# An antibody Fv against a ComFB family protein

## The starting interface

The starting design was an antibody Fv modelled against a largely helical surface of a late competence development ComFB family protein from Acidithiobacillus sp.

Target: MGRPINLFESLVEDVLRQFTDDEEEFCDAMAMALNGIQPHYYCRPETISMMNAAEAEMEDCRFQAEESAKKALTYVRHYPKPQKL

Starting design: VH: DVQLQESGPSLVKPSQTLSLTCSVTGDSVTSDAWSWIRKFPGNRLEYMGYVLPSGFYYYNPSLKSRISITRDTSKNQYYLDLNSVTTEDTATYYCANEKNGYWGQGTLVTVSA VL: DIVLTQSPATLSVTPGNSVSLSCRASQSVDDWLHWYQQKSHESPRLLIKFASTLESGIPSRFSGSGSGTDFTLSINSVETEDFGMYFCQQVLSSNNTFGGGTKLEIK

Numbering runs sequentially along each chain; binder residues are marked VH or VL, and unmarked residues are the target's. All structures and binding effects described here were computed, and none was measured.

CDR-H2 lay across Asp14 and Asn52, setting VH Phe56 against Leu7, Leu11, Ile48 and Met58. The light chain covered Phe19 and the helix running from Arg62 to Arg77. Each variant was made from the working design, the best so far, and compared with it.

## Contacts with Asp14, Phe19 and Arg77

The first variant changed VH serine 54 to leucine, in CDR-H2, where the serine hydrogen-bonded to Asp14 through both backbone and side chain. It was a far poorer predicted binder. The complex could not be modelled reliably, but leucine may have been too long to sit beside the aspartate.

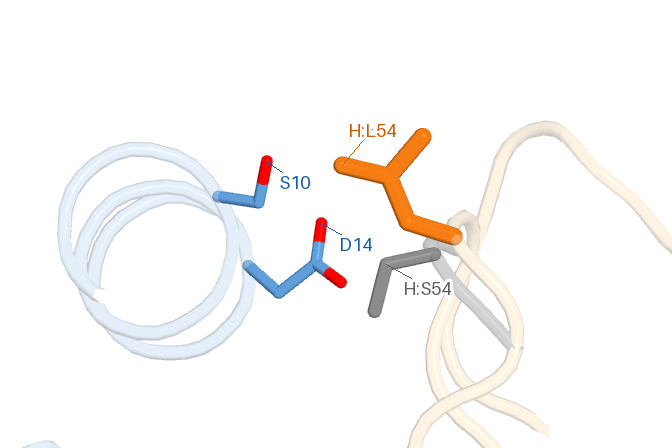
VH serine 54 to leucine near Ser10 and Asp14, with the old side chain gray, the new one orange and target residues blue. Only one of the repeated predictions is pictured each time, with dashes for its possible hydrogen bonds; the text goes by what most predictions agree on, which may be fewer bonds.

In CDR-L1, VL Asp31 formed a salt bridge with Arg77. Mutating VL aspartate 31 to serine was predicted to be severely damaging, and no dependable binding mode emerged. Serine presumably gave up the charge pairing while offering little surface in return.

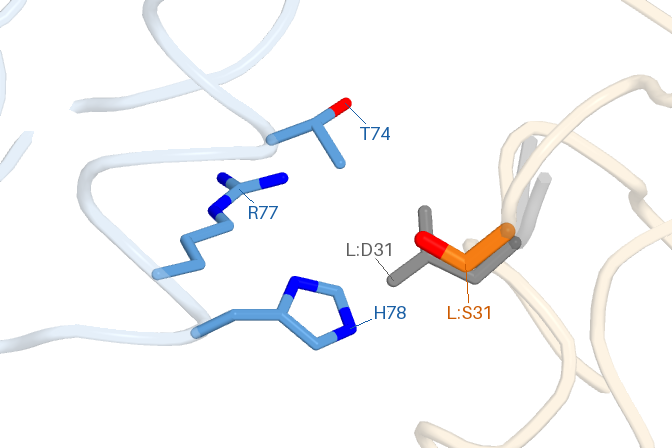
VL aspartate 31 to serine, with Thr74, Arg77 and His78.

VL aspartate 31 to asparagine kept the shape of Arg77's partner but removed its charge. This too was far inferior by the score. With the placement uncertain, I could only infer that a small neutral amide did not make up for the salt bridge.

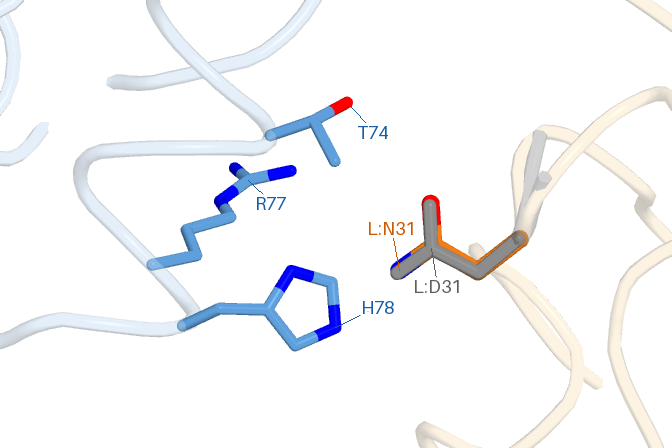
VL aspartate 31 to asparagine beside Thr74, Arg77 and His78.

Next came VL phenylalanine 50 to isoleucine, replacing a CDR-L2 ring that rested against Phe19 and Arg77. The result was a much poorer predicted binder, without a trustworthy model of the complex. A flat aromatic face can pack against both another ring and an arginine, which a branched aliphatic group probably did less well.

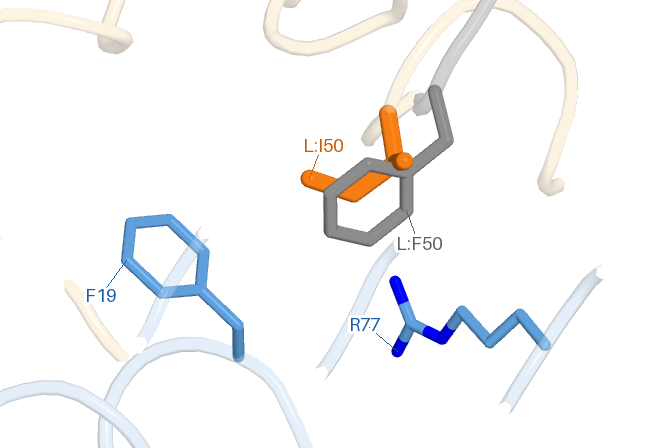
VL phenylalanine 50 to isoleucine, with Phe19 and Arg77.

VL tryptophan 32 to phenylalanine altered a CDR-L1 residue that packed against Phe19, Lys70 and Leu73 and hydrogen-bonded to Thr74. The mutation was predicted to be very damaging. No convincing arrangement of the chains was found, though the smaller ring and missing indole NH were plausible causes. The starting design remained the working design.

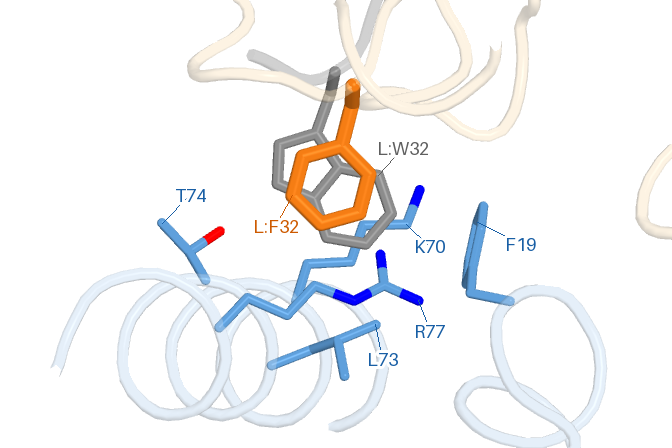
VL tryptophan 32 to phenylalanine among Phe19, Lys70, Leu73, Thr74 and Arg77.

## CDR-L3 along the Arg62 helix

VL Ser93 only grazed Lys70. The variant carrying VL serine 93 to alanine was a better predicted binder and became the working design. The alanine hardly reached Lys70 either, but VH Tyr50 gained a hydrogen bond to Arg62 and VH Lys99 now packed against Gln18. Local contacts did not explain the gain, which may have come from a shift in how the Fv sat.

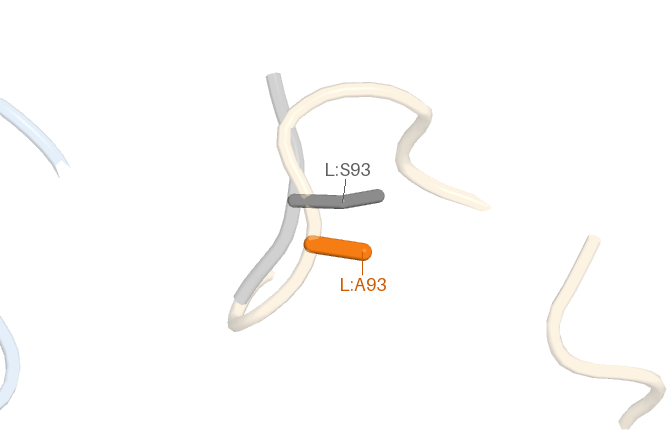
VL serine 93 to alanine, with no target residue near enough to be drawn.

Its neighbour, VL Ser94, hydrogen-bonded to Arg62 and Glu66. With VL serine 94 changed to histidine, the design was far inferior by the score. The imidazole lay against Phe63 and made neither bond, while VH Phe56 added packing with Asn52. The small hydroxyl seemed better suited to bridging the two charged residues.

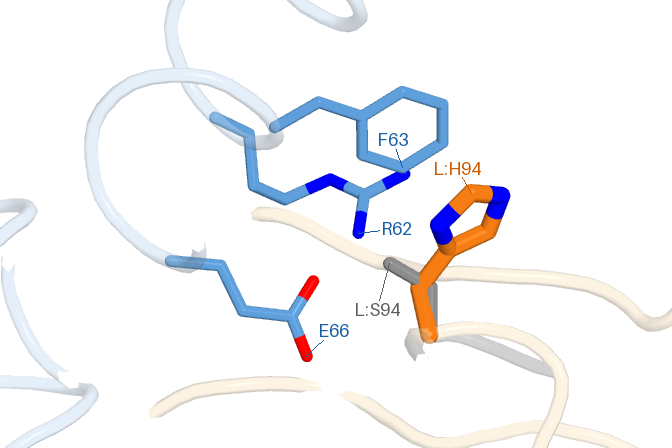
VL serine 94 to histidine, with Arg62, Phe63 and Glu66.

## The flanks of CDR-H2

VH proline 53 to lysine replaced a residue packed against Asp14, and gave a poorer predicted binder. Lysine still packed there but formed no salt bridge, despite its complementary charge. The loop may have lost the backbone restraint of proline with nothing to compensate.

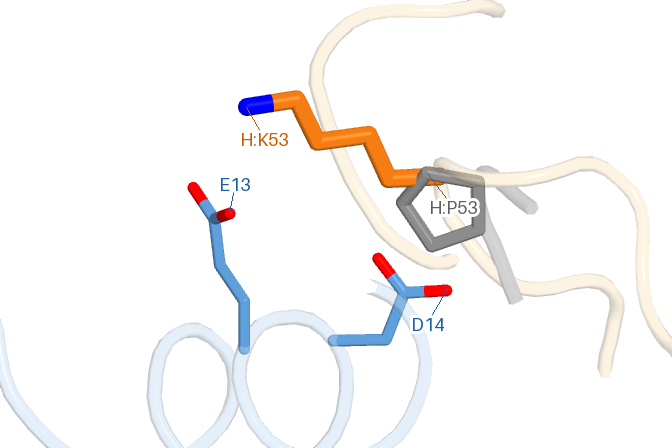
VH proline 53 to lysine near Glu13 and Asp14.

In the working design, VH Tyr57 only brushed Glu55, Glu59 and Arg62. VH tyrosine 57 to aspartate was nevertheless predicted to be strongly damaging. The new residue's backbone hydrogen-bonded to Arg62 and VH Phe56 picked up Ile48, but VH Tyr50 and VL Ser94 both lost their bonds to Arg62. A carboxylate near two glutamates was probably unfavorable and may have disturbed that network.

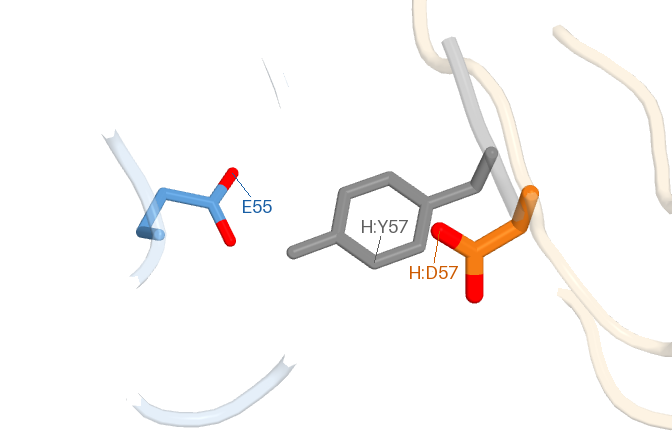
VH tyrosine 57 to aspartate beside Glu55.

## CDR-L1 against the Thr74 to His78 stretch

By this stage VL Asp31 was modelled with a hydrogen bond to His78 in place of its salt bridge. VL aspartate 31 to phenylalanine was predicted to be advantageous, and joined VL Ala93 in the working design. The ring packed against Thr74, Arg77 and His78, and VL Asp30 took over the bond to His78, also packing against it. VH Tyr50 gained packing with Arg62, while VL Val91 lost it with Phe19. Charge was evidently dispensable here if the replacement covered enough of the helix, which serine and asparagine presumably had not.

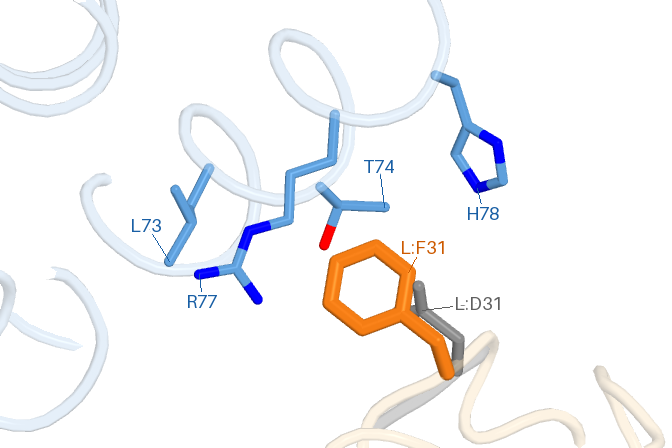
VL aspartate 31 to phenylalanine, with Leu73, Thr74, Arg77 and His78.

VL tryptophan 32 to phenylalanine was then tried on this background, where the indole still touched Phe19, Lys70 and Leu73 and bonded to Thr74. Again it was a far poorer predicted binder. Phenylalanine kept Phe19 and Lys70 but lost Leu73 and Thr74, and VL Asp30 came away from His78, although VL Val91 regained Phe19. The site appeared to need the indole's reach and its hydrogen-bond donor.

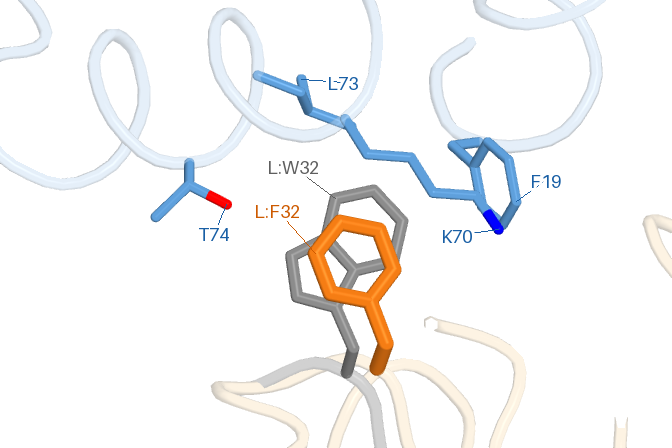
VL tryptophan 32 to phenylalanine, with Phe19, Lys70, Leu73 and Thr74.

## Around Asp14, Arg62 and His78

VH proline 53 to aspartate put an acid where the proline ring had met Asp14. By the score, this variant was greatly inferior. The aspartate held no stable contact with the target, and VH Ser54 lost its backbone bond to Asp14. VH Tyr50 also let go of Arg62, which now packed with VH Tyr57. Repulsion between the carboxylates likely added to the cost of removing proline.

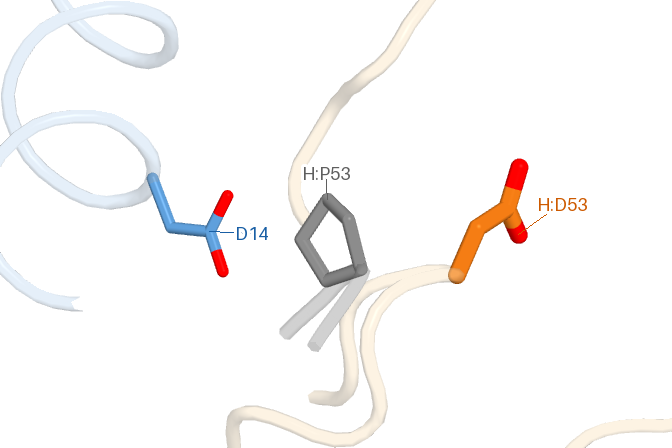
VH proline 53 to aspartate beside Asp14.

VL serine 94 to glycine removed the side chain that bonded to Arg62 and Glu66, and was predicted to be damaging. Glycine scarcely touched Glu66, and VH Tyr50 lost both its bond and its packing with Arg62. As with histidine, the missing hydroxyl seemed to matter, perhaps because it helped position the arginine.

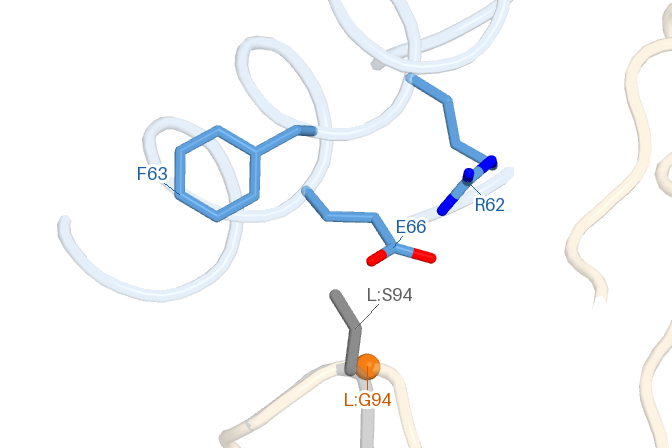
VL serine 94 to glycine, with Arg62, Phe63 and Glu66.

VL phenylalanine 31 to tryptophan enlarged the ring lying on Thr74, Arg77 and His78. This made a much poorer predicted binder. The indole kept Thr74 and Arg77 but traded His78 for Leu73; VL Asp30 also lost His78, and VH Tyr57 lost packing with Met58. The larger ring probably could not sit in the way that let both CDR-L1 residues engage the histidine.

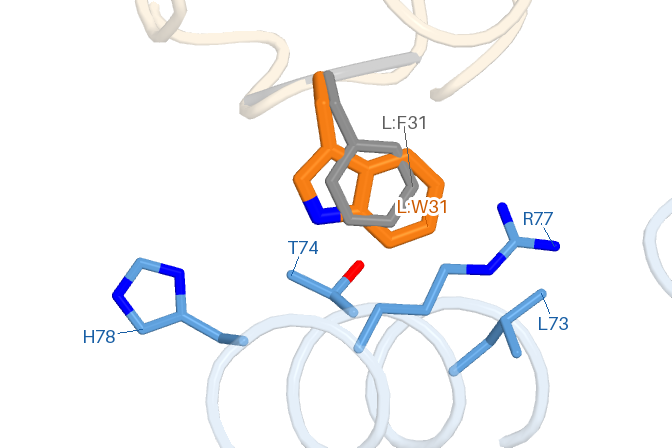
VL phenylalanine 31 to tryptophan near Leu73, Thr74, Arg77 and His78.

VH proline 53 to serine offered a hydroxyl in place of the packing against Asp14. The variant was inferior by the score, even though serine did hydrogen-bond to the aspartate. VH Tyr57 gained a backbone bond to Arg62 but left Met58, and Arg62 lost its packing with VH Tyr50 and its bond to VL Ser94. Together with lysine and aspartate, this suggested that proline's main contribution was to loop shape.

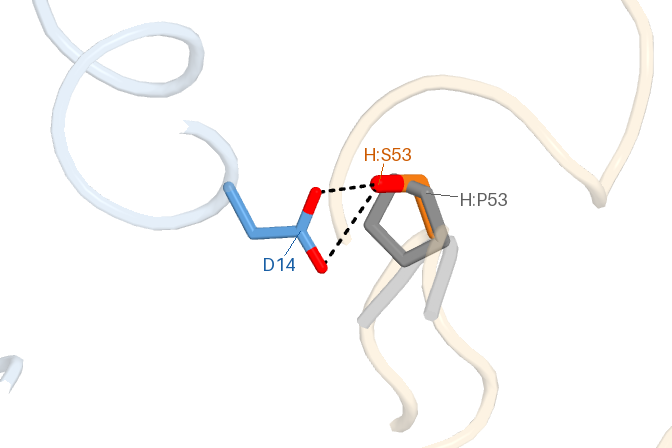
VH proline 53 to serine beside Asp14.

VH serine 54 to valine returned to the residue that held Asp14 through backbone and side chain. It was predicted to be advantageous and was carried forward. Valine gave up the side-chain bond but kept the backbone one, while VH Gly55 gained a backbone bond to Asn52 and VH Tyr57 packed against that residue. A compact, beta-branched side chain may have steadied the loop where the longer leucine did not fit, although the background had also changed since leucine was tried.

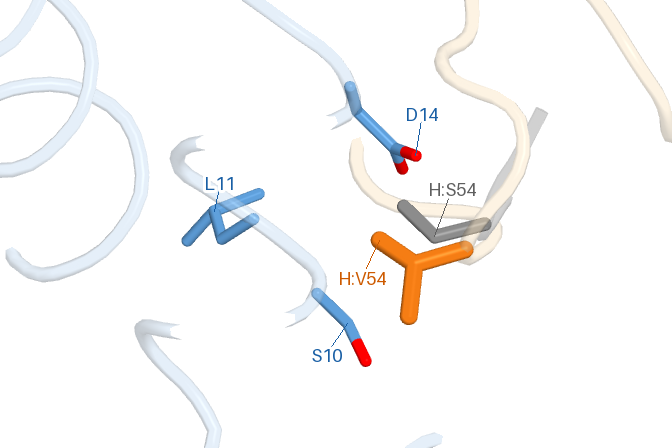
VH serine 54 to valine, with Ser10, Leu11 and Asp14.

## What the target wants from a binder

The best design combined VL serine 93 to alanine, VL aspartate 31 to phenylalanine and VH serine 54 to valine. It was a far better predicted binder than the start, with a confidently modelled interface.

Final design: VH: DVQLQESGPSLVKPSQTLSLTCSVTGDSVTSDAWSWIRKFPGNRLEYMGYVLPVGFYYYNPSLKSRISITRDTSKNQYYLDLNSVTTEDTATYYCANEKNGYWGQGTLVTVSA VL: DIVLTQSPATLSVTPGNSVSLSCRASQSVDFWLHWYQQKSHESPRLLIKFASTLESGIPSRFSGSGSGTDFTLSINSVETEDFGMYFCQQVLASNNTFGGGTKLEIK

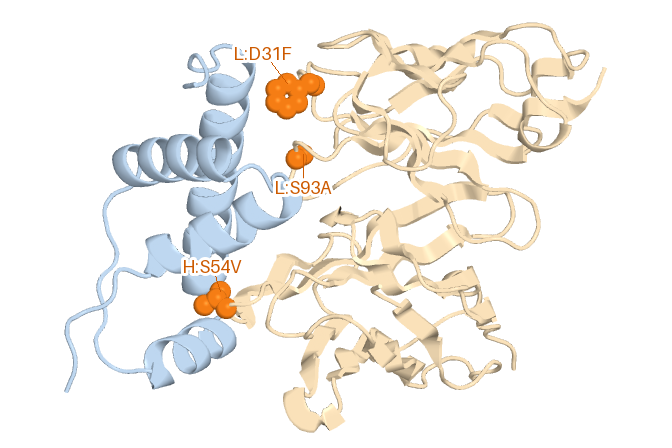
The final complex, with the target pale blue, the binder pale orange and side chains that differ from the start as orange spheres.

On the light chain, the predictions favored aromatics of particular sizes: tryptophan at VL 32 to reach Leu73 and bond to Thr74, phenylalanine at VL 50 against Phe19 and Arg77, and phenylalanine at VL 31, with VL Asp30 beside it engaging His78. In CDR-L3 they favored alanine over serine at VL 93, and serine at VL 94 to bridge Arg62 and Glu66.

On the heavy chain, they favored proline at VH 53, compact valine at VH 54 with its backbone bonded to Asp14, and tyrosine at VH 57 against Asn52, Glu55 and Met58. VH Phe56 on the hydrophobic patch and VH Tyr50 at Arg62 also carried the modelled interface, though neither was mutated.

The predictions argued against acids at VH 53 or VH 57 near the target's carboxylates, leucine at VH 54, and small neutral polar residues or tryptophan at VL 31. They also disfavored shrinking VL Trp32, replacing the ring at VL 50 with isoleucine, and giving up the hydroxyl at VL 94.